The target is a bacterial MmcQ-like protein, possibly a single domain of it. Its binding site is mostly helical, with a hydrophobic patch bordered by polar and acidic side chains.

Target sequence: MTKRQLINYCLEHYDCILDYPFDEVTAVMKLTANQKMFALIAERNESVYINLKCNPDEALILRDQFGCITEGYHMNKKHWNTVIQDGDVPFELVQTMMDNSYDLVKPKMKK

Starting nanobody (VHH): EVQLVESGGGLVQAGGSLRLSCVASGIIVSLFVMAWYRQPPGNERDWVATIIGERTSYADSVKGRFTVSRDNAKNTLYLQMNSLEPEDTATYYCWDYKNKIWGQGTLVTVSS

Computed backbone of the complex, before any changes:
């Protein structure tokens, strides 16, 4: 999937906004409810990647099983994964990781 | 050797419920990325749900009706299916993403 396709998917399926807080090309998807980032979508070495929040134990499971899933680039490495979009991970797994990141970031009982 | 065995399929009327089981051997299901897929008659396999650790995700078509869970003591993955519709008729498979192993499938038929 392209960067635009990932952005559009997030806007369609989550209650979120698109922001560019760092530069003009690094897309950040933020929850409308609390303005917290749940996805960062950018390009590196001509590949699109998406950074997603993840429970540390689950992040280790994912990194062990998929070569295109690594420690979060420029992010907290325990809680964020980078997923490189070079075609070896099924999109339904990327969907799962986006759902999980959104759920981890959305308001819980603290409201 | 990794092996996955699905069971619990059958004939059920629309609005009914079923619970599918996937018993695993050769892996510990809680340490693997596991999924449920289904293959409607004459169609390709469709993603239903994924579980990673304690986190689950569902296809839009089953959200609110289907729930994935597991019993670590029995090394078994479950799919609870509620409010079944004729469109849910399919052979259901569990899937191990790392080893790329399917089970044999269990047939669910939902009659109107």
């Amino acid at each position: 999937m392209t960067k635009r396709q990932l952005i559009n998917y997030c806007l369609e399926h989550y209650d979120c906004i698109l922001d560019y807080p760092f530069d003009e090309v690094t897309a950040v998807m933020k929850l409308t409810a609390n303005q917290k980032m749940f996805a960062l979508i950018a390009e590196r070495n001509e590949s699109v990647y998406i950074n997603l929040k993840c429970n540390p134990d689950e992040a280790l499971i994912l990194r062990d099983q998929f070569g295109c899933i690594t420690e979060g680039y420029h992010m907290n490495k325990k809680h964020w994964n980078t997923v490189i979009q070079d075609g070896d991970v099924p999109f339904e797994l990327v969907q799962t990781m986006m759902d999980n990141s959104y759920d981890l970031v959305k308001p819980k009982m603290k409201k | 050797e990794v092996q996955l065995v699905e069971s619990g399929g059958g004939l059920v009327q629309a609005g009914g419920s079923l619970r599918l089981s996937c018993v695993a051997s050769g892996i510990i299901v809680s340490l693997f990325v596991m999924a449920w897929y289904r293959q409607p008659p004459g169609n390709e396999r469709d993603w239903v749900a994924t579980i990673i650790g304690e986190r689950t995700s569902y296809a839009d078509s089953v959200k609110g009706r289907f729930t994935v869970s597991r019993d670590n003591a029995k090394n078994t993955l479950y799919l609870q299916m509620n409010s079944l519709e004729p469109e849910d008729t399919a052979t259901y498979y569990c899937w191990d993403y790392k080893n790329k192993i399917w089970g044999q499938g269990t047939l669910v038929t939902v009659s109107s």

Every structure and outcome here is computed, and none is measured in an assay. Numbering is sequential along each chain, not an antibody scheme. A script chooses mutations in the incumbent, the best binder so far.

Initially, the binder's CDR1 meets target Gln65 and Phe66, CDR2 reaches from target Glu58 across to Thr96 and Asp103, and CDR3 lies against target Gln65, Phe66 and Pro90. Framework residues Tyr37 and Trp47 contact target Glu92.

## Variant 1

Following L31N+G53L+Y97L, predicted binding is reduced, and the starting design stays. Binder Leu31 originally makes a backbone hydrogen bond to target Gln65, Gly53 grazes target Glu58, and Tyr97 rests on target Phe66 and Pro90. Losing that ring may cost packing, but the variant has no reliable pose to confirm this.

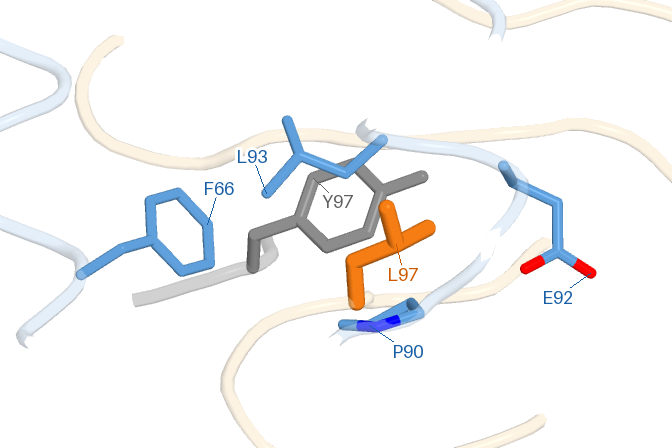
Y97L is shown with the old side chain gray, the new one orange, and target Phe66, Pro90, Glu92 and Leu93 blue. The close-ups each come from a single predicted structure, whose polar contacts are dashed; only those that persist from model to model count as bonds in the text.

## Variant 2

F32I+I52F+G53D is predicted to bind more loosely than the incumbent and is dropped. In the incumbent, Phe32 contacts target Gln65, and Ile52 sits against target Glu58, Leu62 and Thr96. The new contacts are uncertain, although an aspartate at binder position 53 could repel target Glu58.

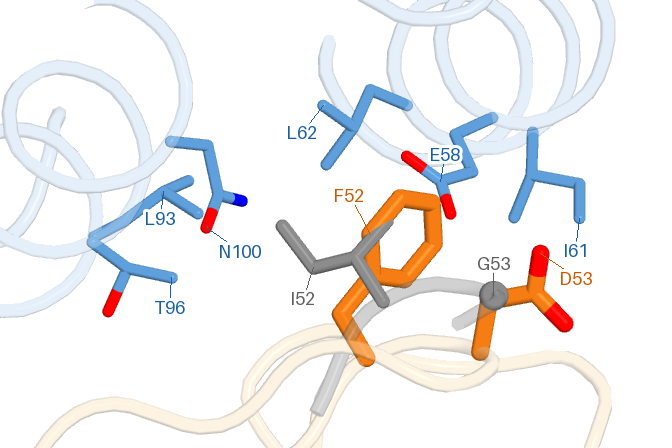
I52F+G53D is shown with target Glu58, Ile61, Leu62 and Thr96.

## Variant 3

With F32Q+V33I+I52M, the nanobody is expected to bind worse, so the incumbent stands. The original side chains cover target Gln65, Phe66 and Leu62, among others. Reshaping all three may spoil the fit, but no dependable pose shows which matters.

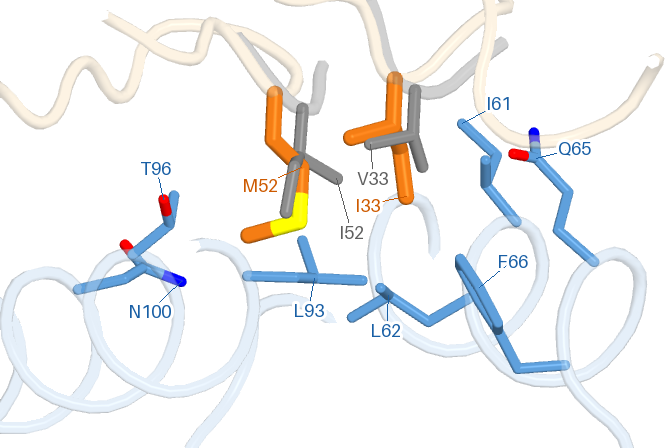
V33I+I52M appears with target Leu62, Gln65, Phe66 and Thr96.

## Variant 4

After R55E+K98Y, predicted binding falls sharply, and the pair is discarded. The incumbent's Arg55 forms a salt bridge with target Asp103, and its Lys98 lies against target Gln65. The variant cannot be placed confidently, but removing two positive charges and adding a negative one plausibly suits this acidic site poorly.

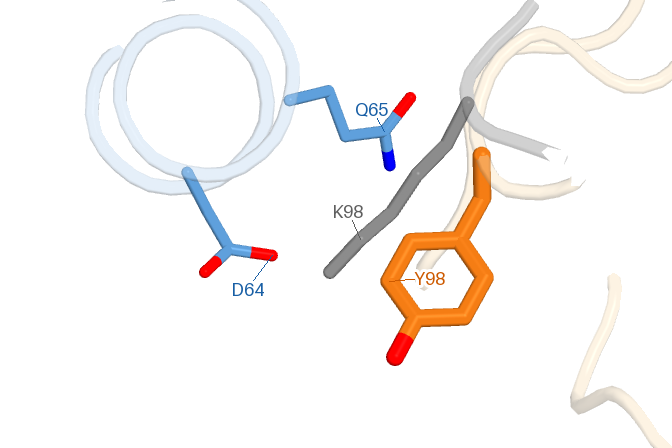
K98Y is laid onto the earlier design's pose beside target Asp64 and Gln65.

## Variant 5

I52T+R55N+Y97G is modelled as far looser than the incumbent and is set aside. It shrinks the binder side chains that meet target Leu62, Asp103 and Phe66, respectively. Lost packing and a lost salt bridge are plausible causes, though the new arrangement is unresolved.

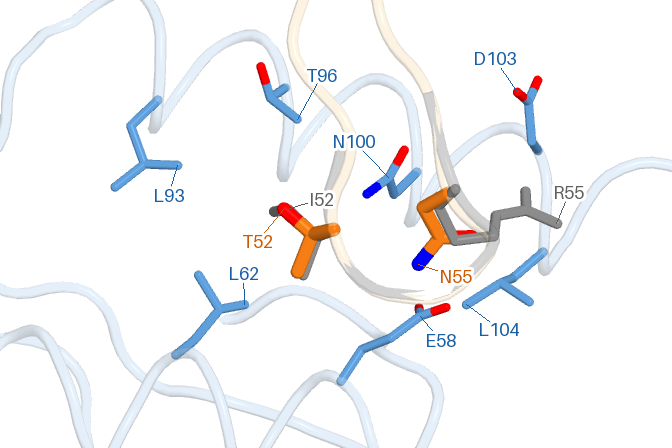
I52T+R55N is overlaid on the earlier pose with target Leu62, Thr96, Asn100 and Asp103.

## Variant 6

With E54H+S57R, expected binding is about the same, and the incumbent stays. Binder His54 keeps the backbone hydrogen bond to target Glu58. Binder Arg57 replaces serine's hydrogen bond to target Asp99 with a salt bridge, perhaps an even trade given the cost of stripping water from charged groups.

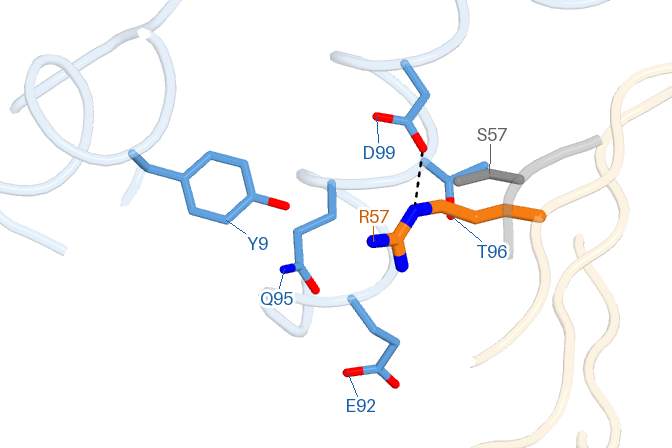
S57R is shown with target Glu92, Gln95, Thr96 and Asp99.

## Variant 7

Following R55F+Y97F, predicted binding is enhanced, making this the incumbent. Binder Phe55 gives up the salt bridge to target Asp103 and lies along target Thr96, Asp99 and Asn100. Binder Phe97 keeps target Phe66 and Pro90 and adds Leu93. A ring without a hydroxyl may suit that nonpolar patch, though either mutation could supply the gain.

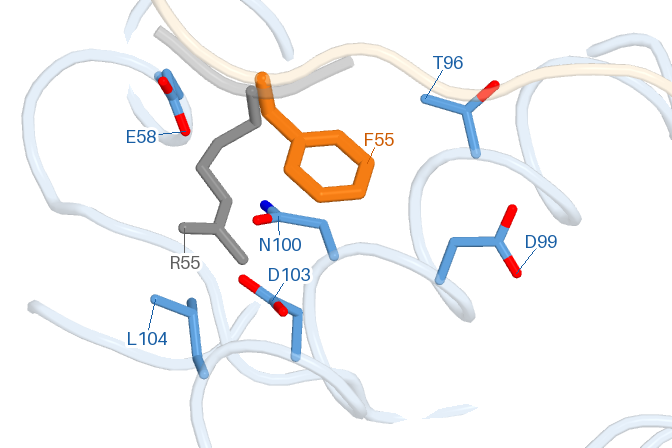
R55F is shown with target Thr96, Asp99, Asn100 and Asp103.

## Variant 8

L31T+T50I+F97E is computed to bind far more loosely than the incumbent and is dropped. Isoleucine cannot reproduce binder Thr50's side-chain hydrogen bond to target Thr96, and binder Glu97 would put a charge against target Phe66, Pro90 and Leu93. Both explanations are inferences, since no trustworthy pose emerges.

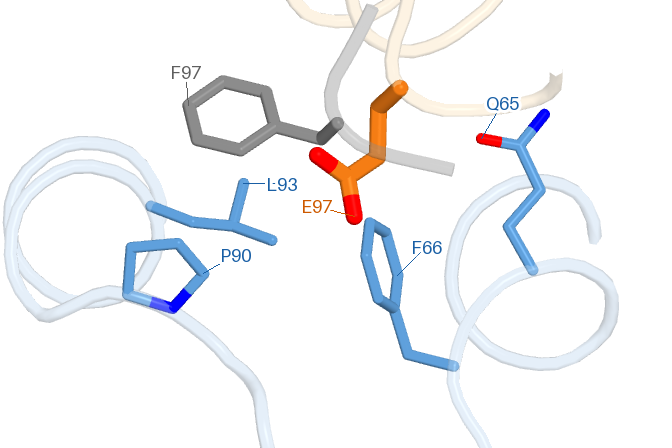
F97E is laid onto the earlier pose beside target Phe66, Pro90 and Leu93.

## Variant 9

With T50E+E54A, the nanobody is expected to bind far worse, and neither mutation is kept. The incumbent's Thr50 hydrogen-bonds to target Thr96, and its Glu54 backbone to target Glu58. Alanine could retain a backbone bond, so suspicion falls on the new carboxylate near target Glu92, though the variant's placement is uncertain.

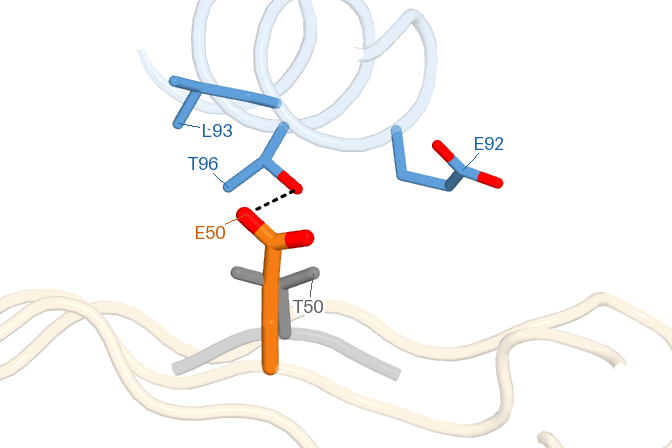
T50E appears with target Glu92, Leu93 and Thr96.

## Variant 10

After I52L+G53F, predicted binding improves, and both mutations carry forward. Where glycine only brushes target Glu58, binder Phe53 covers target Glu58, Ile61 and Leu62, while binder Leu52 retains target Leu62 and Thr96. The added nonpolar burial may outweigh the backbone hydrogen bonds lost at binder Val33 and Glu54. Binder Lys98 also gains a hydrogen bond to the backbone of target Gln65.

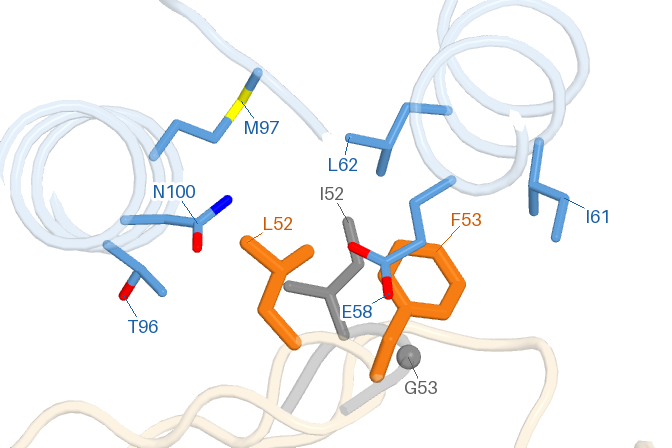
I52L+G53F is shown with target Glu58, Ile61, Leu62 and Thr96.

## Variant 11

F32D+T50H+F55R is predicted to bind more tightly than the incumbent and replaces it. Binder His50 preserves the hydrogen bond to target Thr96 and packs against target Glu92 and Leu93. The restored binder Arg55 regains its salt bridge to target Asp103 and hydrogen-bonds to target Asn100. Binder Asp32 largely leaves target Gln65, while binder Val33 recovers its backbone bond there. Together, the gains appear to outweigh the lost packing.

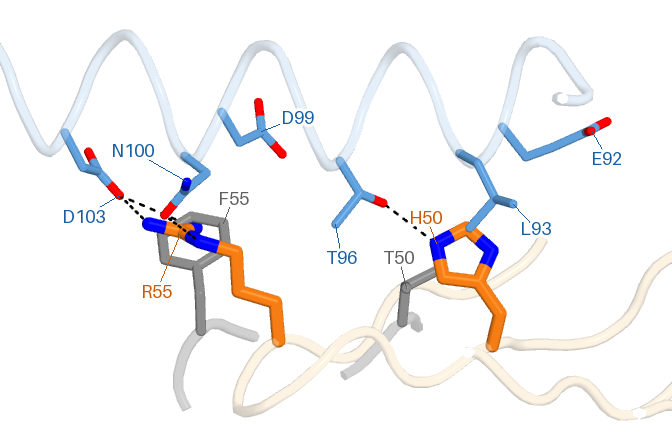
T50H+F55R is shown with target Glu92, Leu93, Thr96, Asn100 and Asp103.

## Variant 12

With L31N+S57N+Y58R, the nanobody is expected to bind better and becomes the incumbent. Binder Asn31 keeps the backbone bond to target Gln65 and adds contact with target Ile61. Binder Asn57 loses serine's hydrogen bond to target Thr96, and binder position 58 has no consistent contact before or after. These contacts explain little, though the added positive charge might help near an acidic surface.

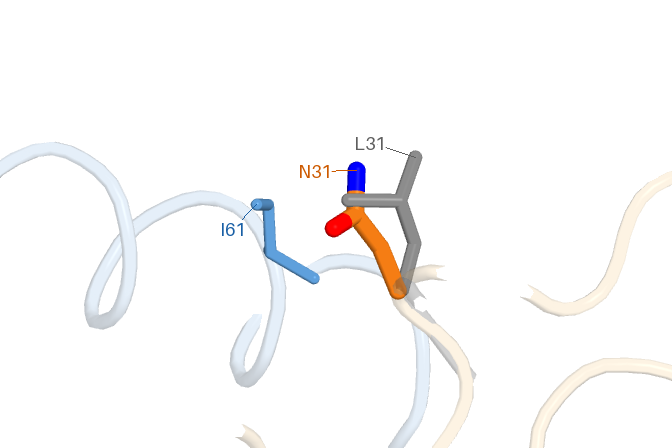
L31N is shown beside target Ile61.

## Variant 13

Following D32N+V33N+R55N, predicted binding is greatly reduced, and the incumbent holds. Binder Asn33 hydrogen-bonds to target Gln65 but lacks valine's packing against target Phe66 and Leu93. Binder Asn55 reaches only target Thr96, forfeiting the bonds to Asn100 and Asp103. These losses probably matter more than the faint contact lost at binder position 32.

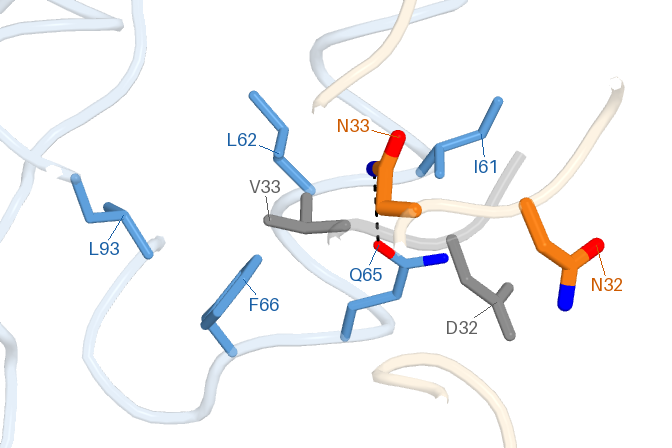
D32N+V33N appears with target Gln65, Phe66 and Leu93.

## Variant 14

V33H+L52M+K98H is modelled as much looser than the incumbent and is discarded. Binder His33 trades target Leu93 for Leu62, bringing a polar ring to the hydrophobic patch, and binder His98 loses lysine's salt bridge to target Asp64. Binder Met52 keeps leucine's partners, which makes the histidines the likelier causes.

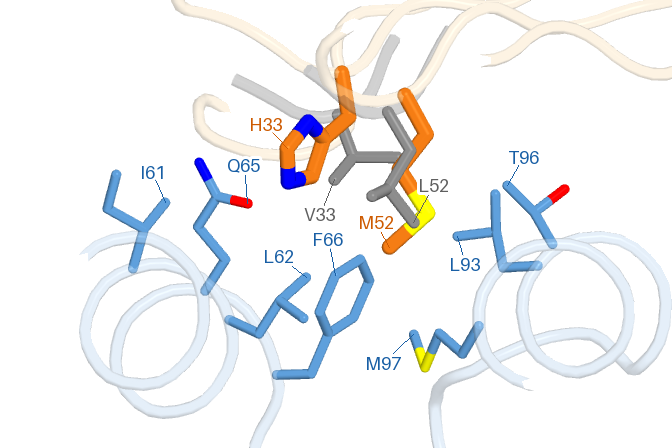
V33H+L52M is shown with target Leu62, Gln65, Phe66, Leu93 and Met97.

## Variant 15

With H50Y+R55K, expected binding is far worse, and the incumbent remains. Tyrosine may be too large for binder His50's place against target Glu92, Leu93 and Thr96. Lysine keeps the charge but may not span target Asn100 and Asp103 as arginine's broad guanidinium group does. No reliable pose is available to test either idea.

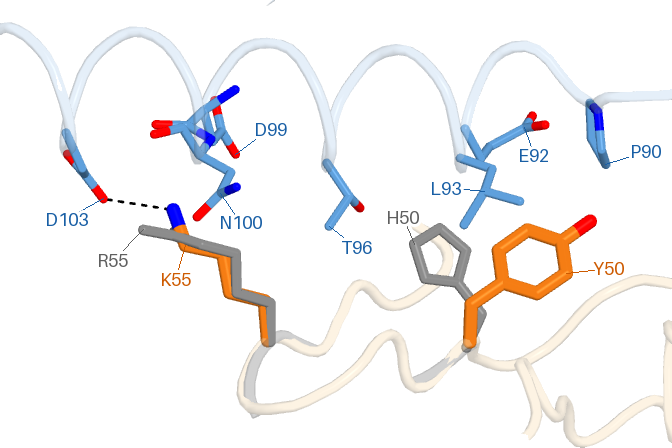
H50Y+R55K appears with target Glu92, Thr96, Asn100 and Asp103.

## Variant 16

After N31D+R55G, predicted binding drops steeply, and the pair is rejected. Binder Gly55 loses arginine's contacts with target Thr96, Asn100 and Asp103. Binder Asp31 only skims target Ile61 and Gln65, without the earlier backbone bond. Weakening both edges of the interface probably explains the drop.

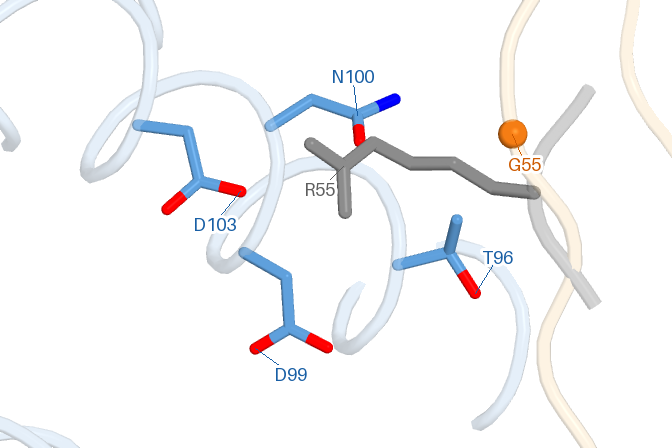
R55G is shown with target Thr96, Asp99, Asn100 and Asp103.

## The resulting design

Variant 12 is the best overall, with far better predicted binding than the start. It carries L31N+F32D+T50H+I52L+G53F+S57N+Y58R+Y97F.

Final sequence: EVQLVESGGGLVQAGGSLRLSCVASGIIVSNDVMAWYRQPPGNERDWVAHILFERTNRADSVKGRFTVSRDNAKNTLYLQMNSLEPEDTATYYCWDFKNKIWGQGTLVTVSS

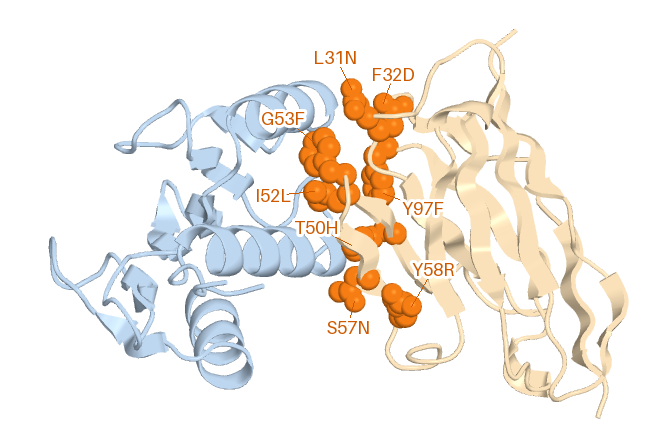
The final complex shows the target in pale blue and the binder in pale orange, with side chains that differ from the start as orange spheres.

The predictions favor nonpolar coverage of the hydrophobic patch. Binder Val33 and Phe97 share target Phe66 and Leu93, binder Leu52 meets target Leu62, Thr96 and Met97, and binder Phe53 extends over target Ile61.

Around that patch, they favor well-placed polar partners: binder His50 for target Thr96, binder Lys98 for target Asp64, and the backbone at binder positions 31 and 33 for target Gln65. At binder position 55, arginine engages target Asn100 and Asp103, although phenylalanine also appears in an improved variant, suggesting that broad packing counts alongside charge.

The predictions disfavor variants with acids at binder positions 50, 53, 55 or 97, polar replacements for Val33, short side chains at 55, or no aromatic ring at 97. Because every variant combines mutations, these preferences for individual positions remain inferences.